# Mutating a minibinder against a chalcone isomerase domain-containing protein

The target is a chalcone isomerase domain-containing protein from Pseudomonadota.

Target sequence: MRYFLFSILLFIGLSGQADDNQWVTLGQANIDWGYITPYQLKLQAPIGHHNLRDIRSGIQPVRFKITWLSPKTSQADVQSHFKALIESKLSSPESIQFNQAVITKLLDKLPATKRHDLWHVVFSPDQGTLFIIEEQVVHTMIGAEVNRALYQAWLYQHPVTTAKLLKRLNQHQ

Starting binder sequence: MNPGRPFSPADRAAFRRFLRKRLGDIPDEELEESIALVERAVRDPDDKVGLAIQLGFDHPEQVDVLLEYLRELREARRRQ

All structures and binding changes here are computed predictions, not laboratory measurements.

## 1. Positions 19 and 30

Proline in place of Leu19, with aspartate in place of Glu30, is predicted to render the binder less potent than the starting design, which remains the running best. Neither version can be placed reliably on the target, so there are no contacts to compare. Proline may disrupt the binder's first helix, and aspartate may suit the second less well than glutamate does, but their effects cannot be separated.

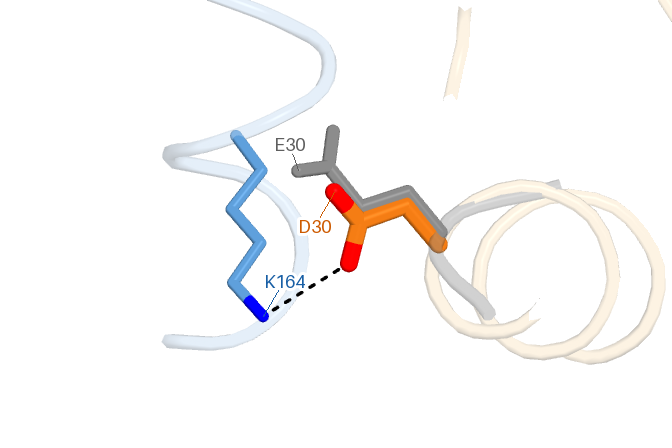
Aspartate (orange) in place of binder Glu30 (gray), with target Lys164 (blue) and the old binder laid onto the new pose. Throughout, dashed lines are the polar contacts of just the one model drawn; the text goes by what most predictions agree on, which may be fewer bonds.

## 2. Position 30

Methionine in place of Glu30 keeps predicted affinity about the same and is not carried forward. The binder's second helix loses a negative charge but retains a long, helix-friendly side chain. How the two proteins meet remains uncertain.

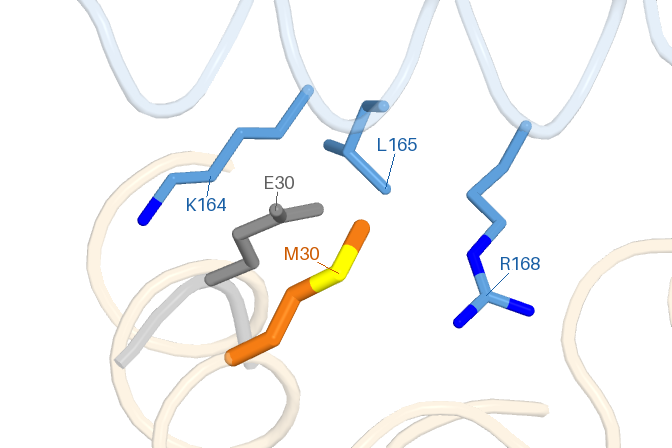
Methionine in place of binder Glu30, with target Lys164, Leu165 and Arg168.

## 3. Position 18

Think of tryptophan in place of Phe18 as roughly neutral for predicted binding. A larger aromatic side chain on the binder's first helix yields no dependable arrangement with the target, and the running best keeps phenylalanine.

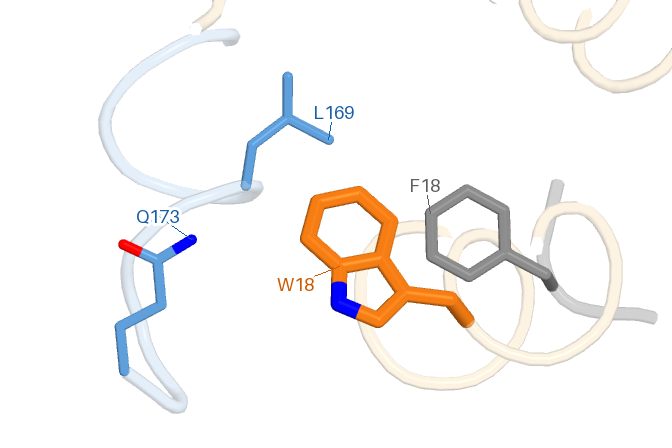
Tryptophan in place of binder Phe18, with target Leu169 and Gln173.

## 4. Position 30

Arginine in place of Glu30 is expected to make the binder less potent than the running best. Since uncharged methionine is tolerated here, adding a positive charge may matter more than removing a negative one. No reliable contacts are available to check that inference, and the mutant is set aside.

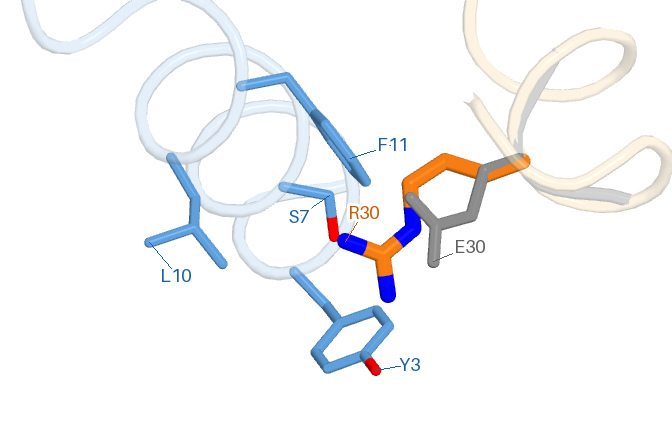
Arginine in place of binder Glu30, with target Tyr3, Ser7, Leu10 and Phe11 and the old binder overlaid on the new pose.

## 5. Positions 22 and 33

Isoleucine in place of Arg22, together with serine in place of Glu33, lowers predicted affinity. The binder's first two helices each trade a charged residue for one less inclined to form a helix. With the complex still ill defined, neither mutation can be singled out as the cause, and both are dropped.

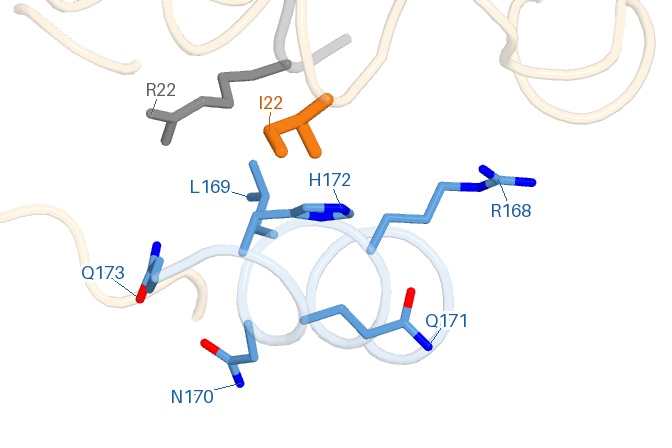
Isoleucine in place of binder Arg22, with target residues Arg168 through Gln173.

## 6. Position 37

Methionine in place of Leu37 amounts to a neutral mutation for predicted binding. Whereas the leucine has no assignable partners, the flexible methionine on the binder's second helix rests against target Thr161 and Thr162. A describable contact is not necessarily a gain, and leucine stays.

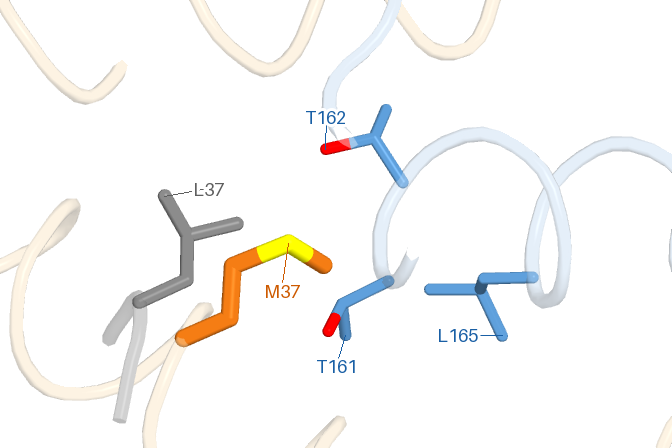
Methionine in place of binder Leu37, with target Thr161, Thr162 and Leu165.

## 7. Position 30

Lysine in place of Glu30 is predicted to leave the binder less potent than the running best, and is not kept. Again there is no trustworthy interface to inspect. The agreement between lysine and arginine nevertheless supports the inference that positive charge is unwelcome at this position.

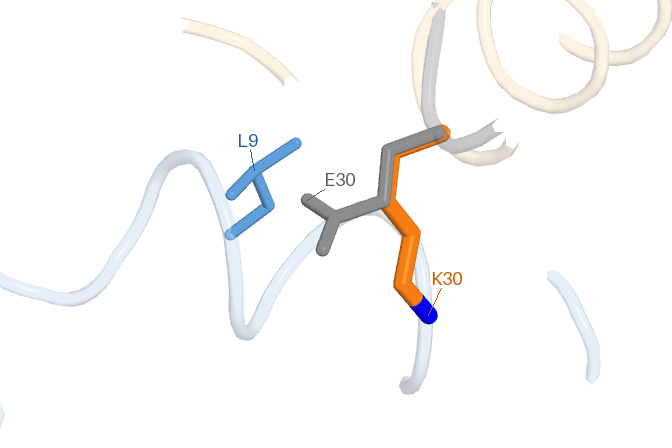
Lysine in place of binder Glu30, with target Leu9 and the old binder superimposed on the new pose.

## 8. Position 55

Arginine in place of Leu55 reduces computed affinity, so leucine is retained. The mutation puts a charge where the binder's third helix has a hydrophobic side chain, which would be costly if the site were buried. Neither version docks with any certainty, so this remains conjecture.

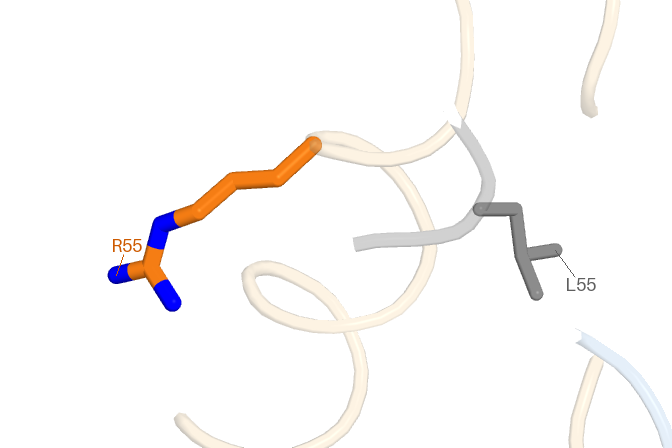
Arginine in place of binder Leu55, with the old binder laid onto the new pose and no target residue near enough to draw.

## 9. Position 26

Think of tyrosine in place of Ile26 as a downgrade to predicted binding. A bulky ring with a hydroxyl group may fit this binder loop less well than a compact, branched side chain, although no dependable contacts explain the result. Isoleucine stays.

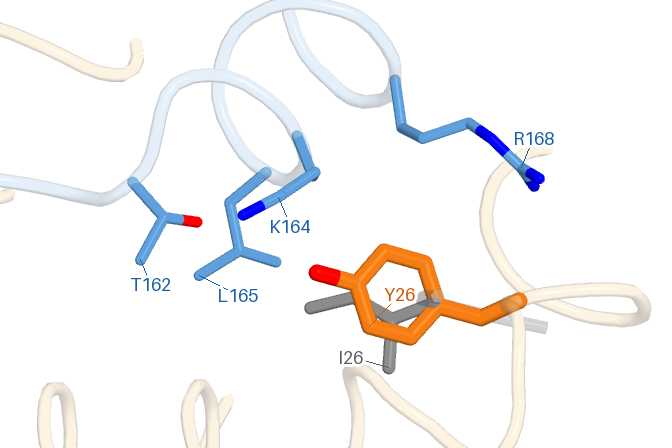
Tyrosine in place of binder Ile26, with target Thr162, Lys164, Leu165 and Arg168.

## 10. Positions 37 and 66

Phenylalanine in place of Leu37, with histidine in place of Leu66, is expected to render the binder less potent than the running best. Rigid rings replace leucines in the binder's second and fourth helices, and either could disturb packing. The mutant's placement is unresolved, and neither mutation is kept.

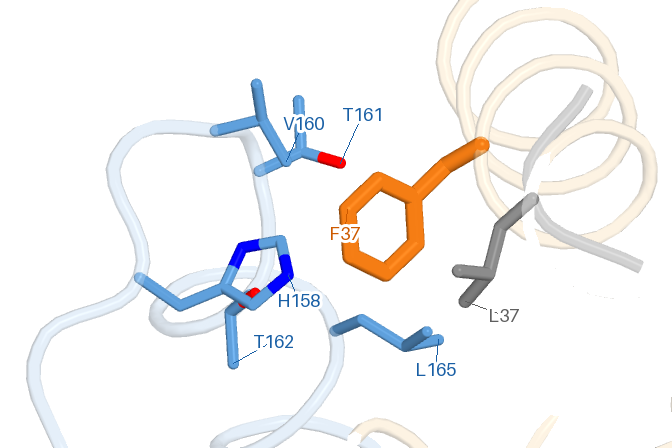
Phenylalanine in place of binder Leu37, with target His158, Val160, Thr161, Thr162 and Leu165.

## 11. Positions 19 and 30

Valine in place of both Leu19 and Glu30 lowers predicted affinity. Valine branches close to the backbone and tends to destabilize helices, a possible cost at either binder site. No reliable contacts settle the matter, and the starting design remains the running best.

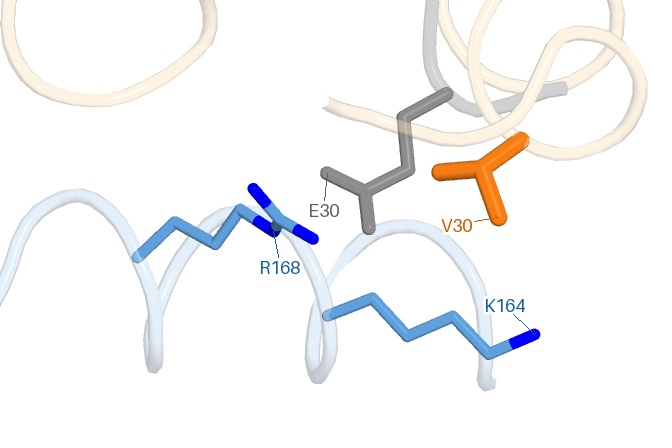
Valine in place of binder Glu30, with target Lys164 and Arg168.

## 12. Position 53

Leucine in place of Ile53 is a large upgrade to predicted binding, and this mutant becomes the running best. With isoleucine the binder has no well-defined placement. Now Leu53, on its third helix, nestles against Leu52, Ile55 and Arg56 of a target helix, and its backbone forms a hydrogen bond to that arginine.

Leucine and isoleucine are isomers, so the likely explanation is shape. Moving the branch one carbon farther from the backbone may both steady the helix and improve the fit to this largely hydrophobic patch.

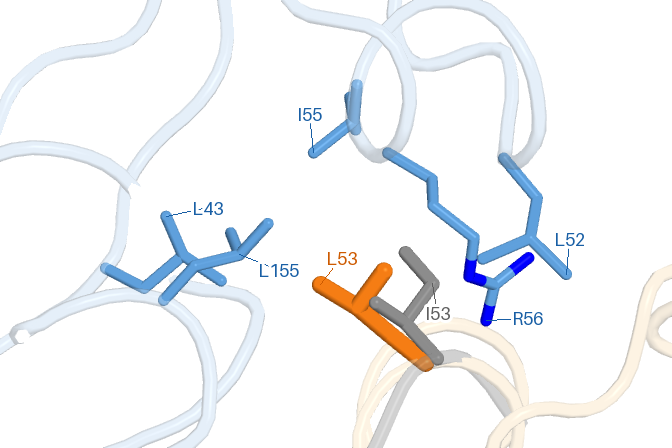
Leucine in place of binder Ile53, with target Leu43, Leu52, Ile55, Arg56 and Leu155 and the old binder overlaid on the new pose.

## 13. Position 58

Tyrosine in place of Asp58 is predicted to make the binder far less potent than the running best. The aspartate, in a binder loop, forms a salt bridge with target Arg56, the same residue that binder Leu53 engages. Uncharged tyrosine cannot replace that pairing, and the mutant no longer has a convincing position on the target. The salt bridge probably helps anchor the complex, though the ring's bulk could also interfere. Aspartate is retained.

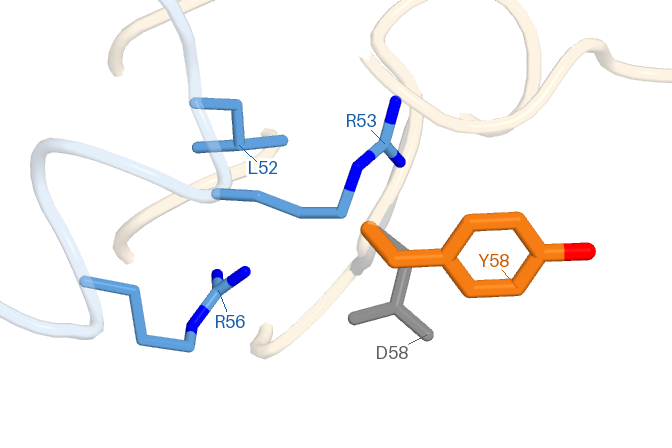
Tyrosine in place of binder Asp58, with target Leu52, Arg53 and Arg56 and the mutant laid onto the earlier design's pose.

## 14. Position 50

Methionine in place of Gly50 raises predicted affinity and joins Leu53 in the running best. Glycine, on the binder's third helix, only grazes target Leu26, whereas methionine lies against Gly27 and Gln28 of that target strand. It plausibly fills empty space while also favoring the helix more than glycine does.

The surroundings adjust too. Binder Asp44 gains a hydrogen bond to target Gln28, and binder Asp46 shifts from target Val24 to Gly27 and Gln28. In exchange, binder Arg22 loses its hydrogen bond to target His172, and binder Val49 leaves target His50.

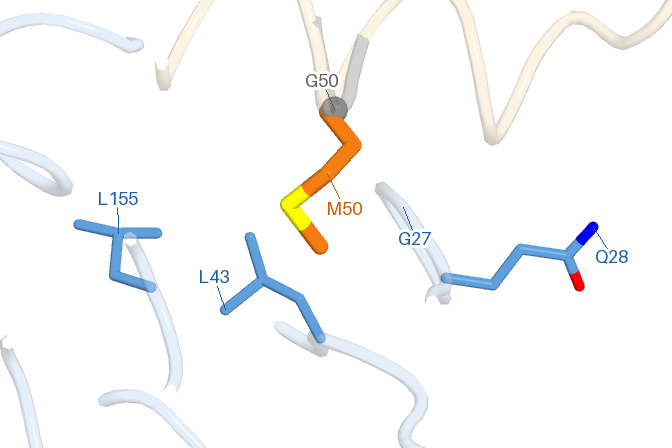
Methionine in place of binder Gly50, with target Gly27, Gln28, Leu43 and Leu155 and the old binder superimposed on the new pose.

## 15. Positions 25 and 46

Think of leucine in place of Asp25, combined with tyrosine in place of Asp46, as an upgrade to predicted binding. Both enter the running best.

On the binder's third helix, Asp46 touches target Gly27 and Gln28. The broader tyrosine covers the strand from Thr25 through Gln28, and its backbone hydrogen-bonds with that of Gln28. In the binder loop, Asp25 has a salt bridge with target Arg168, which leucine merely brushes. Elsewhere, binder Val49 gains contact with target Gly27, binder Phe18 parts from target Leu169, and binder Leu53 loses its backbone hydrogen bond to target Arg56. The contacts make tyrosine a tempting explanation, but this double mutant cannot apportion the credit.

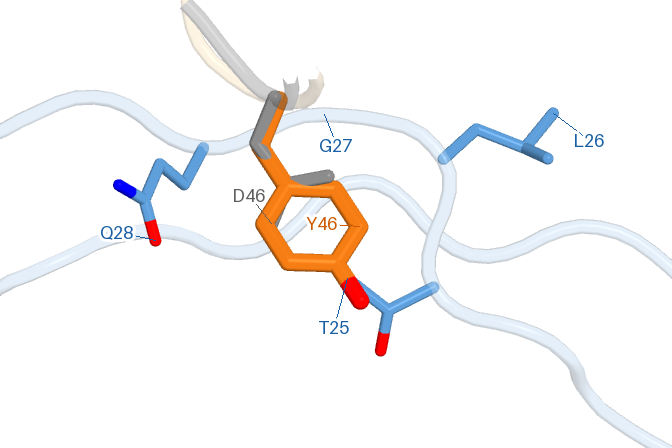
Tyrosine in place of binder Asp46, with target Thr25, Leu26, Gly27 and Gln28.

## 16. Position 25

Aspartate in place of Leu25 is predicted to render the binder far less potent than the running best, so leucine stays. The reversal restores the salt bridge to target Arg168, along with binder Phe18's contact with target Leu169 and binder Leu53's hydrogen bond to target Arg56. However, binder Pro27 loses contact with target Arg168, and target Gln28 loses both its hydrogen bond with binder Asp44 and its packing with binder Met50.

Because the binder keeps Tyr46, this mutant isolates position 25 and shows that leucine matters in this background despite scarcely reaching the target. Its direct contacts do not explain why. One possibility is that it shapes the loop and thereby changes how the whole binder sits.

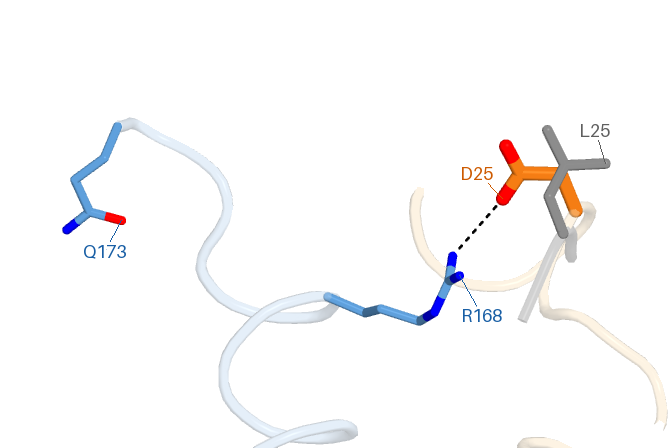
Aspartate in place of binder Leu25, with target Arg168 and Gln173.

## The resulting design

The best design overall is mutant 15, which carries leucine in place of Asp25, tyrosine in place of Asp46, methionine in place of Gly50 and leucine in place of Ile53. It is predicted to bind far better than the starting design, and its interface is modelled with confidence.

Final binder sequence: MNPGRPFSPADRAAFRRFLRKRLGLIPDEELEESIALVERAVRDPYDKVMLALQLGFDHPEQVDVLLEYLRELREARRRQ

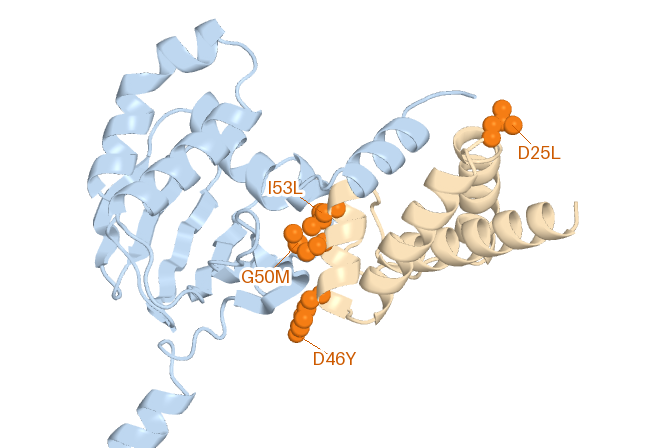
The final complex, with the target in pale blue, the binder in pale orange and the side chains that differ from the start as orange spheres.

## What this target wants from a binder

The predictions favor a binder that engages three target regions. At the helix bearing target Leu52, Ile55 and Arg56, they favor leucine at binder position 53 for packing and aspartate at 58, which in the final design forms salt bridges with target Arg53 and Arg56.

Along the target strand from Thr25 to Gln28, they favor a long hydrophobic side chain such as methionine at binder position 50. Binder Asp44 and Asp47 hydrogen-bond to target Gln28. Binder Tyr46 covers the strand, although no mutant shows a benefit from it alone.

Along the target helix from Thr161 to Leu169, the modelled interface combines hydrophobic packing by binder Leu23, Leu37 and Leu55 with charge pairing. Binder Glu30 pairs with target Arg168, and binder Glu33 with target Lys164. These basic neighbors may explain why positive charge at binder position 30 fares poorly, while the tolerance of methionine suggests that its salt bridge is dispensable. At binder position 25, leucine is preferred even over an aspartate that forms a salt bridge.

The predictions argue against arginine or lysine at binder position 30, arginine at 55, tyrosine at 26 or 58, and a return to Asp25, Gly50 or Ile53. Residues that form helices poorly also look unpromising in the binder's first two helices, though that evidence comes only from double mutants.